# Mutating a minibinder against bacterial acylphosphatase

The target was a bacterial acylphosphatase, a small enzyme that hydrolyses acyl phosphates.

Target sequence: MQGAVLIEARRIRVTGRVQGVGFRYFSCEQARRQGLLGWVQNEPDGAVTGWLQGNTEAVQRMLLWLEQGPDAARVLLLEVETCELDPGLQGFDIRR

The site combined exposed loop backbone with an aromatic patch, bordered by charged side chains. Facing it was a helical minibinder of 86 residues.

Starting binder sequence: SEILAELERLQERVDRDIEEAFPGGIDREKVDRLYRMAGEVNRLARRADALPPDSPEAQRLYRRQRRVLLRMLRIIDRQIARRRAQ

Backbone model:
Amino acid sequence: MQGAVLIEARRIRVTGRVQGVGFRYFSCEQARRQGLLGWVQNEPDGAVTGWLQGNTEAVQRMLLWLEQGPDAARVLLLEVETCELDPGLQGFDIRR
Amino acid sequence: SEILAELERLQERVDRDIEEAFPGGIDREKVDRLYRMAGEVNRLARRADALPPDSPEAQRLYRRQRRVLLRMLRIIDRQIARRRAQ
């Protein structure tokens, strides 16, 4: 049986110069455009954390977008963890 | 140091108000323009970080960041005013 397009969930943590102007807003907008469910939020230590849930291709496109970020050309450390699906998500939001 | 504090306050204003102005990314052309402007600010900040903060070049880069941030706020503030008038 060939694998189908799967729905997956990933928890993310982005560190470095990740709180550039509007990073949460633009990340949220990008995730919405790719049809993802989830959220992003700032952490007190300057990191941005989030949850990306959706089809595998959309999650991968979002992860690539996060590594590039706005054209800051800054090295971002992006940590990604596979998670169980959260069936309660209804959209993509900025938390906090 | 005084301009750095100003830059931080302007960035916080952008971050606070942009969702009110463009909830859910409404008005894609303006949101895309703001995205490009944010990228410019971030590029200028990166260049400035490589310099002594007192240097004339760093000070010029801070002023350029300020100019772009103020233009972003003009777009945001006008949009909020339009939404409140509806």

At the outset, the binder's first helix ran past the target loop containing V21 and on to target Y25 and F26. Its second helix reached target W65, P70 and D71, with target R17 and R33 at the edges. All structures and effects on binding described here were computed, so they are plausible estimates rather than measurements.

## Round 1: Q11→W

The predicted outcome of Q11→W was a large loss of affinity. In the first helix, binder Q11 had hydrogen-bonded to the backbone of target Q19 and rested against target V21. With tryptophan, the binder could not be placed reliably, perhaps because the bulky ring did not fit beside the loop. The starting design was kept.

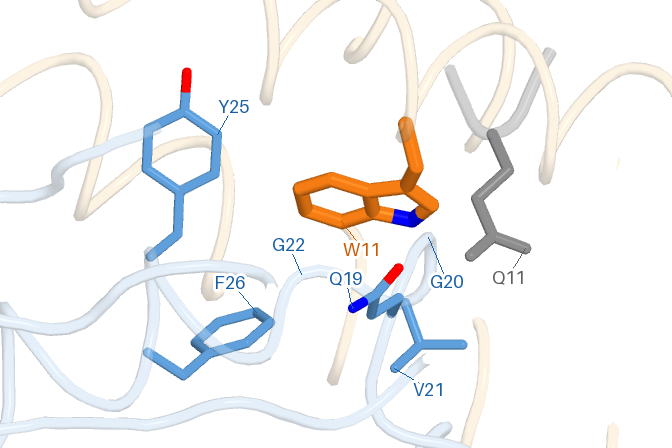
Q11→W near target Q19, G20 and V21, with the old side chain in gray, the new one in orange and target residues in blue. In every panel, a dashed line is a polar contact in that particular model; the description keeps to bonds found in a majority of the models.

## Round 2: F22→Y and L34→M

With F22→Y and L34→M, engagement with the target was expected to be severely impaired. Binder F22, in a loop, had hydrogen-bonded through its backbone to target Y25, while L34 in the second helix lay against target F26. No dependable pose emerged to show which mutation was responsible, and both were dropped.

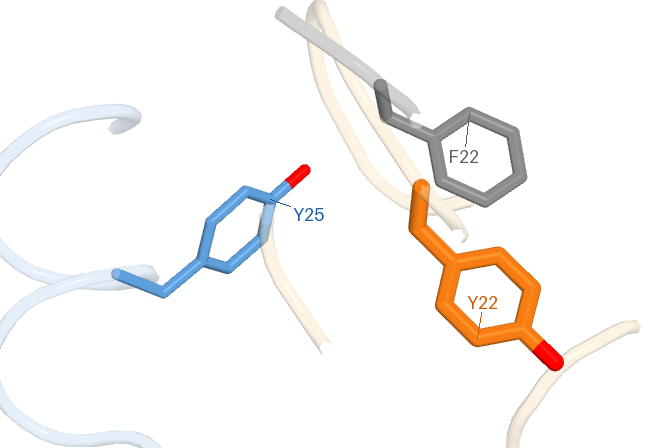
F22→Y beside target Y25.

## Round 3: Y35→E and N42→F

The verdict on Y35→E and N42→F was improved predicted binding. Both sat in the second helix. Glutamate kept the tyrosine's contacts with target F26 and P70, but lost its packing and hydrogen bond with target W65 and brought a negative charge near target D71. Phenylalanine exchanged the asparagine's hydrogen bond to the target V21 backbone, and its contact with A72, for packing against target R17 and R74.

Aromatic rings often lie favorably against arginines, so binder F42 may have outweighed an awkward E35, though the pairing left the credit uncertain. This became the best design so far.

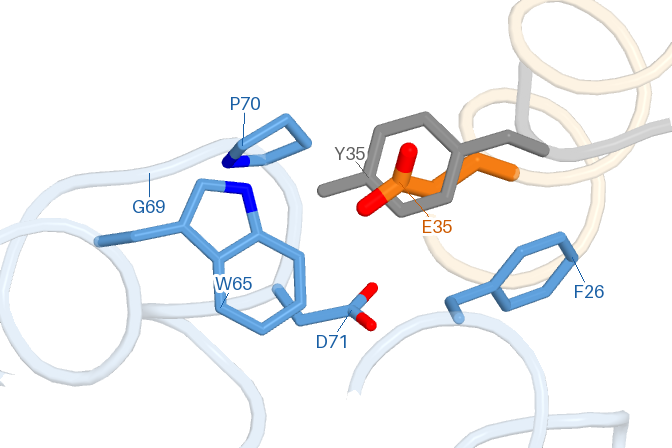
Y35→E among target F26, W65, P70 and D71.

## Round 4: G25→K

G25→K was predicted to make the binder less potent than the best design so far. The loop glycine had made a backbone hydrogen bond to target E29, which lysine only grazed despite its opposite charge. Binder E19 also lost contact with target Y25. Glycine may have allowed a turn that lysine could not easily adopt, and it was retained.

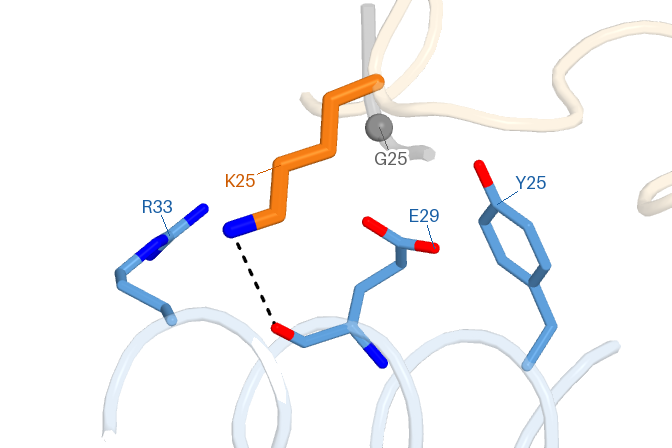
G25→K near target Y25, E29 and R33.

## Round 5: A38→G and F42→M

A38→G with F42→M was modelled as strongly affinity-reducing. In the second helix, A38 had brushed target V21, F26 and R74, whereas glycine brushed only V21. Methionine kept target R17 and reached V21 and A72, but gave up R74. Although binder R43 gained a salt bridge to target D71, losing the ring or loosening the helix with glycine may have cost more. Neither mutation was kept.

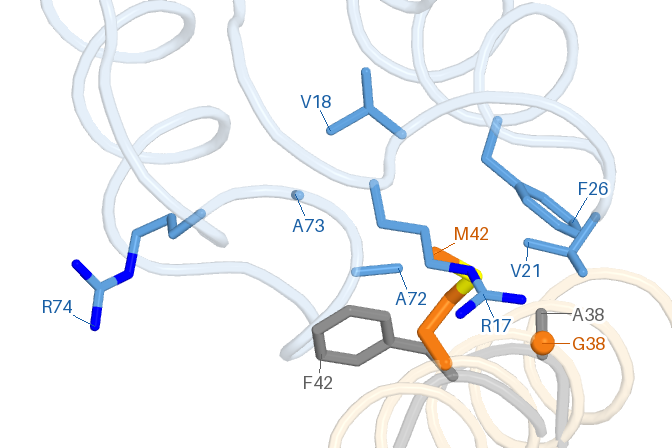
F42→M and A38→G near target R17, V21, F26 and R74.

## Round 6: V31→A

For V31→A, the prediction was a major impairment of binding. Binder V31, in the second helix, had nestled against target Y25 and F26, while alanine scarcely reached F26. Binder I26 picked up contacts with target Y25 and E29, but binder G25 lost its hydrogen bond to E29. The aromatic patch seemed to need valine's hydrophobic bulk, and valine stayed.

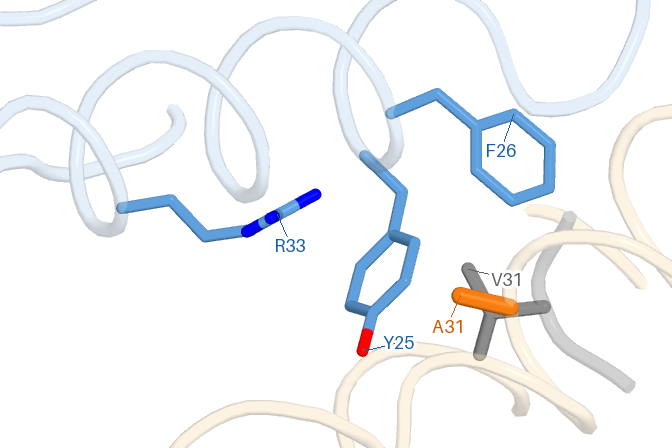
V31→A beside target Y25, F26 and R33.

## Round 7: A38→L

A38→L brought a steep loss of predicted affinity. The alanine had only skimmed target V21, F26 and R74, which might have suggested spare room. Yet leucine left no trustworthy bound arrangement, so a small residue was probably needed for the helix to approach closely. Alanine remained.

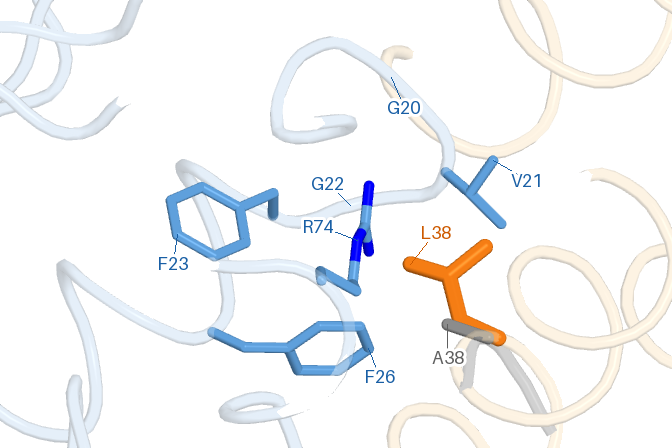
A38→L laid onto the earlier design's pose, near target V21, F26 and R74.

## Round 8: E19→L and E35→Y

Once the binder took on E19→L and E35→Y, its computed engagement was impaired. Leucine, in the first helix, touched target Y25 as glutamate had. Tyrosine kept target F26 and P70, added W65 and D71, and hydrogen-bonded to the D71 backbone. These richer contacts did not explain the decline, and the pair was discarded.

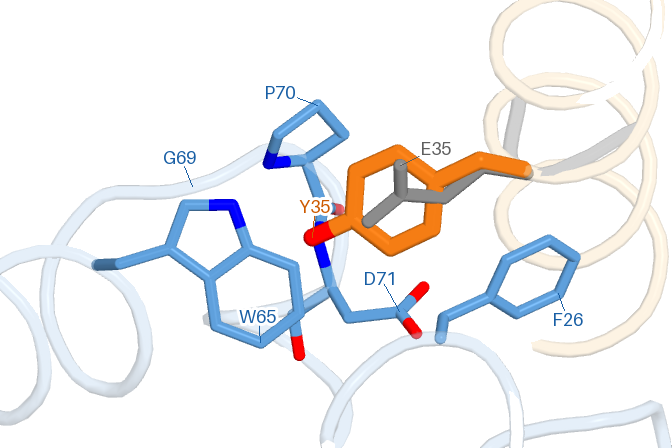
E35→Y among target F26, W65, P70 and D71.

## Round 9: D15→Q and E35→F

D15→Q and E35→F came down to far poorer predicted binding. Binder D15, in the first helix, had touched target G20 and hydrogen-bonded to the G22 backbone, while binder E35 met target F26 and P70. The variant had no reliable pose. A short carboxylate suits exposed backbone amides, so glutamine may have fitted badly, but phenylalanine could also have contributed. Both were set aside.

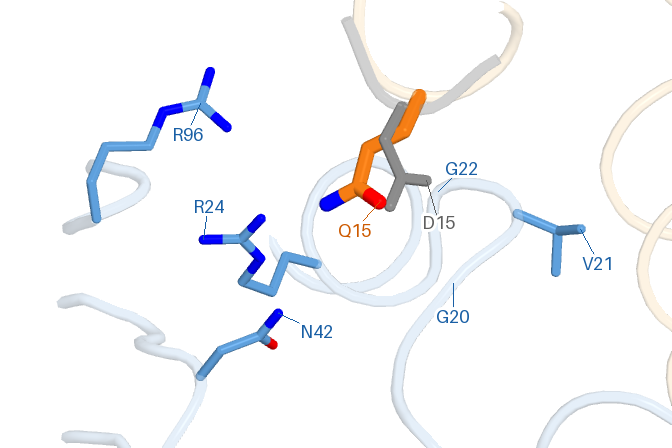
D15→Q near target G20, V21, G22 and R24.

## Round 10: E35→K and V41→T

E35→K and V41→T were expected to leave the binder much less potent. Lysine still lay against target F26 and P70, but traded a like-charge encounter with target D71 for one with R33. In the second helix, V41 had made no steady contact, and threonine just grazed target V21. Binder F42 also lost target R17. Charge repulsion and weaker packing may both have mattered, and neither mutation advanced.

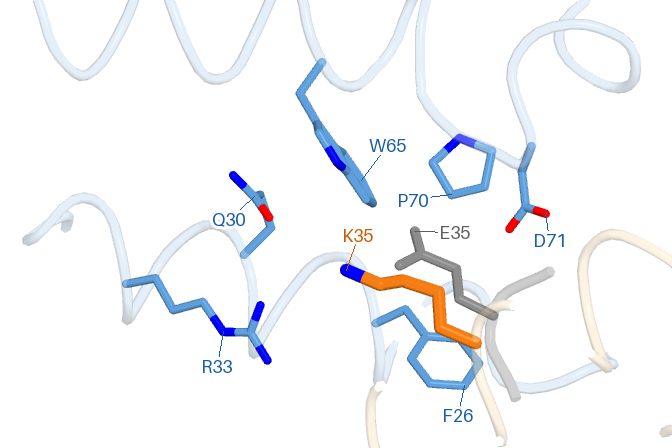
E35→K near target F26, R33, P70 and D71.

## Round 11: L34→A and A38→V

L34→A with A38→V was computed to be sharply affinity-reducing. Binder L34 had leaned on target F26, and binder A38 had lightly touched the same ring. The variant could not be docked with confidence. Shortening one side chain may have removed packing while branching the other crowded the interface. Both were rejected.

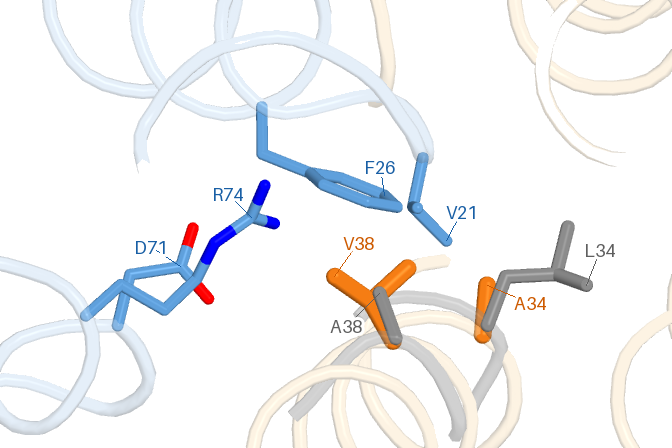
A38→V and L34→A laid onto the earlier design's pose, near target V21, F26 and R74.

## Round 12: L34→D

The forecast for L34→D was a severe impairment of binding. Leucine's contact with target F26 gave way to an uncertain pose. Burying a carboxylate against a phenyl ring strips away water without supplying a polar partner, a likely reason for the loss. Leucine was kept.

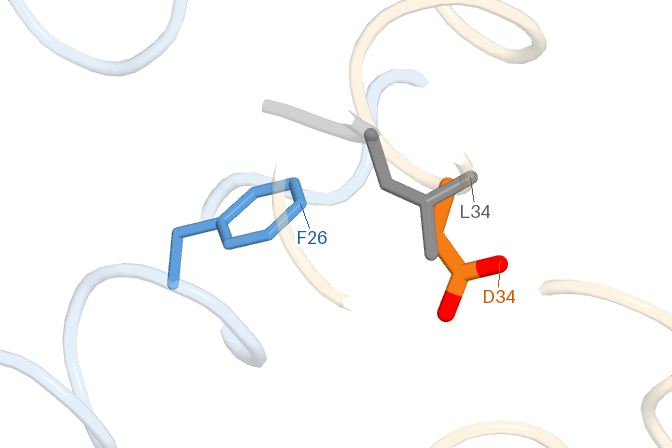
L34→D beside target F26.

## Round 13: E35→K

On its own, E35→K gave a predicted loss of affinity. Lysine preserved the contacts with target F26 and P70 and removed the like charge near target D71, but formed no salt bridge. Binder L34 also lost target F26, and binder R46 lost its hydrogen bond to the target A73 backbone. Reversing the charge was apparently not enough, and the mutation was dropped.

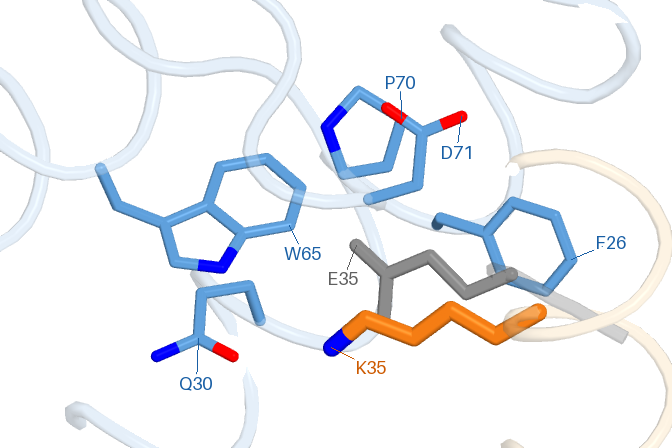
E35→K among target F26, W65, P70 and D71.

## Round 14: E35→H

With E35→H, engagement with the target was predicted to be enhanced. Histidine kept target F26 and P70, added packing against W65 and D71, and hydrogen-bonded to D71, although binder R46 again lost its bond to target A73. A compact, polar ring seemed to suit both the aromatic patch and its acidic edge. H35 joined F42 in the best design so far.

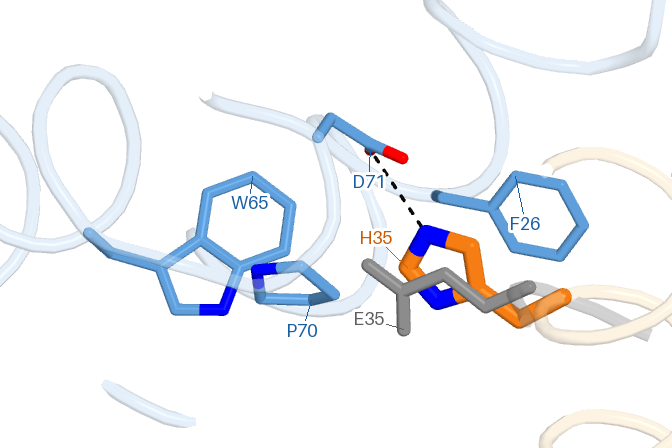
E35→H among target F26, W65, P70 and D71.

## Round 15: E19→K and L69→M

The result for E19→K and L69→M was much poorer modelled binding. Binder E19 had touched target Y25 and formed a salt bridge with target R32, while L69 in the third helix grazed target V21. No credible pose remained. Lysine may have been repelled by R32, but its effect could not be separated from methionine's. Neither was carried forward.

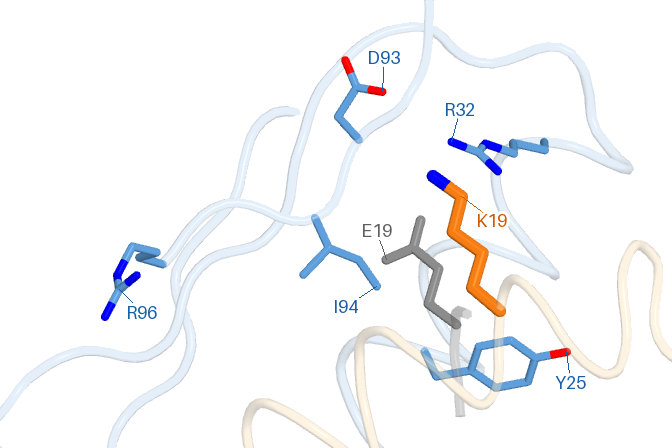
E19→K near target Y25, R32 and I94.

## Round 16: I18→N

I18→N was predicted to render the binder far less potent. From the first helix, isoleucine had pressed against target Y25 and F26, whereas the asparagine variant found no convincing placement. A small polar amide was presumably a poor cover for these rings. Isoleucine stayed.

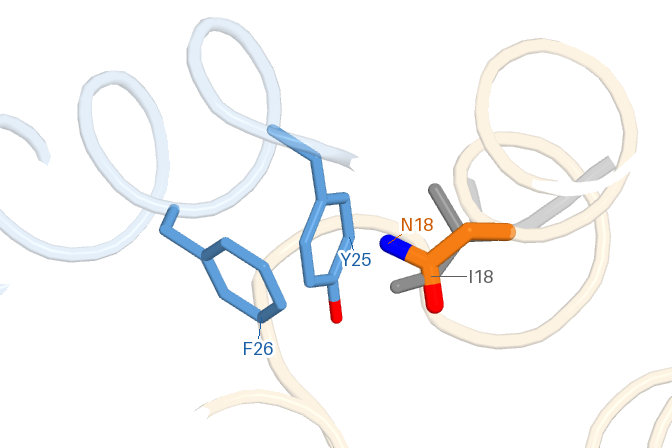
I18→N laid onto the earlier design's pose, beside target Y25 and F26.

## Round 17: Q11→D and E19→R

Q11→D with E19→R was modelled as affinity-enhancing. Binder Q11 had by now only rested against target V21. Aspartate kept that contact, added target G20 and hydrogen-bonded to the V21 backbone. Arginine gave up the glutamate's contact with target Y25 and salt bridge with R32, settling against target I94 instead. Binder V14 lost target V21.

Another carboxylate at the loop may have helped, as may arginine's long reach, but neither was tested alone. Both entered the best design so far.

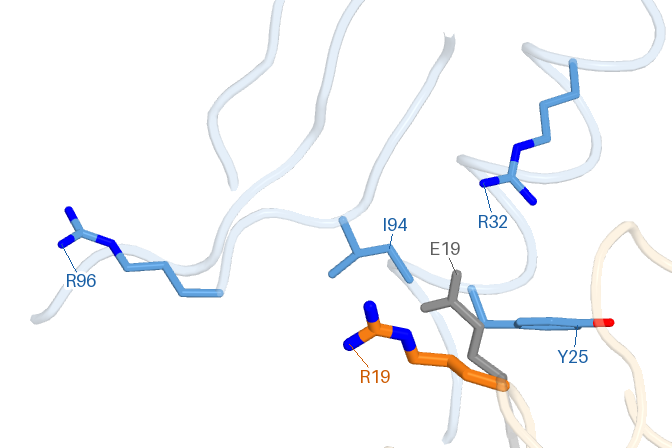
E19→R near target Y25, R32, I94 and R96.

## Round 18: H35→E and G39→A

H35→E and G39→A amounted to a large predicted impairment of binding. Glutamate still touched target F26, W65 and P70, but replaced the hydrogen bond to target D71 with a nearby like charge. In the second helix, G39 had lacked a steady contact, and alanine brushed target P70 and D71. The result agreed with round 14, though the added methyl group may also have hurt. Both were discarded.

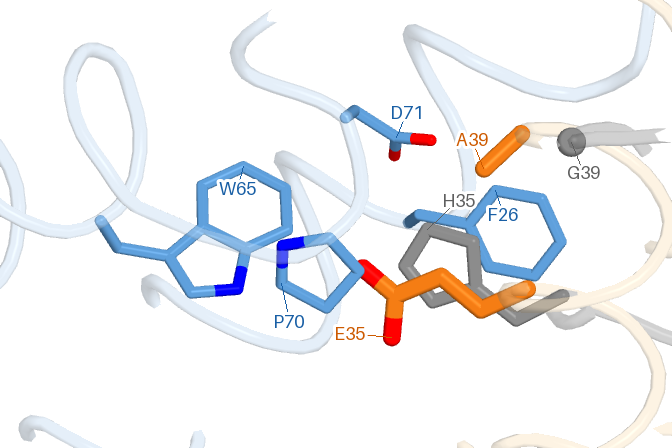
H35→E and G39→A near target F26, W65, P70 and D71.

## The final design: Q11→D, E19→R, Y35→H and N42→F

The best design overall came from round 17. Its interface was modelled with confidence, and it was predicted to bind far better than the starting design.

Final binder sequence: SEILAELERLDERVDRDIREAFPGGIDREKVDRLHRMAGEVFRLARRADALPPDSPEAQRLYRRQRRVLLRMLRIIDRQIARRRAQ

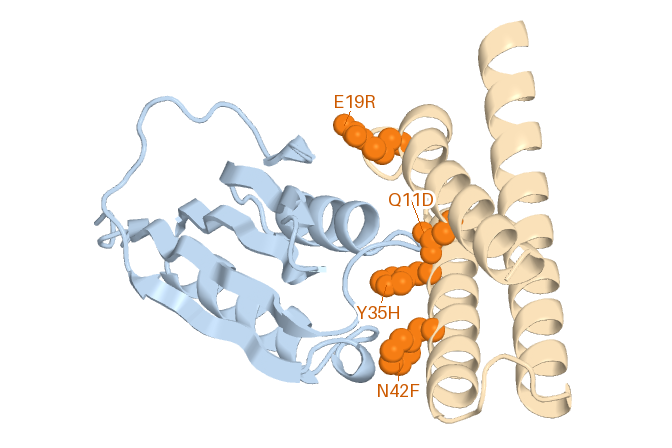
The whole final complex, with the target in pale blue, the binder in pale orange and side chains that differ from the start as orange spheres.

## What this target wants from a binder

At the target's G20–G22 loop, the predictions favored a design with short hydrogen-bond acceptors, binder D11 and D15, the latter also forming a salt bridge with target R24. Around target Y25 and F26 they favored hydrophobic side chains at binder positions 18, 31 and 34, with a small alanine at 38 and a loop glycine at 25.

At binder position 35, histidine was preferred, apparently because it could pack against the target's rings while hydrogen-bonding to D71. Binder F42 against target R17 and R74, and binder R19 against target I94, belonged to favored designs, although each arrived with another mutation.

The predictions argued against tryptophan at binder position 11, extra bulk at 38, a smaller residue at 31, polar replacements at 18 or 34, lysine at 25, and either lysine or glutamate in place of H35.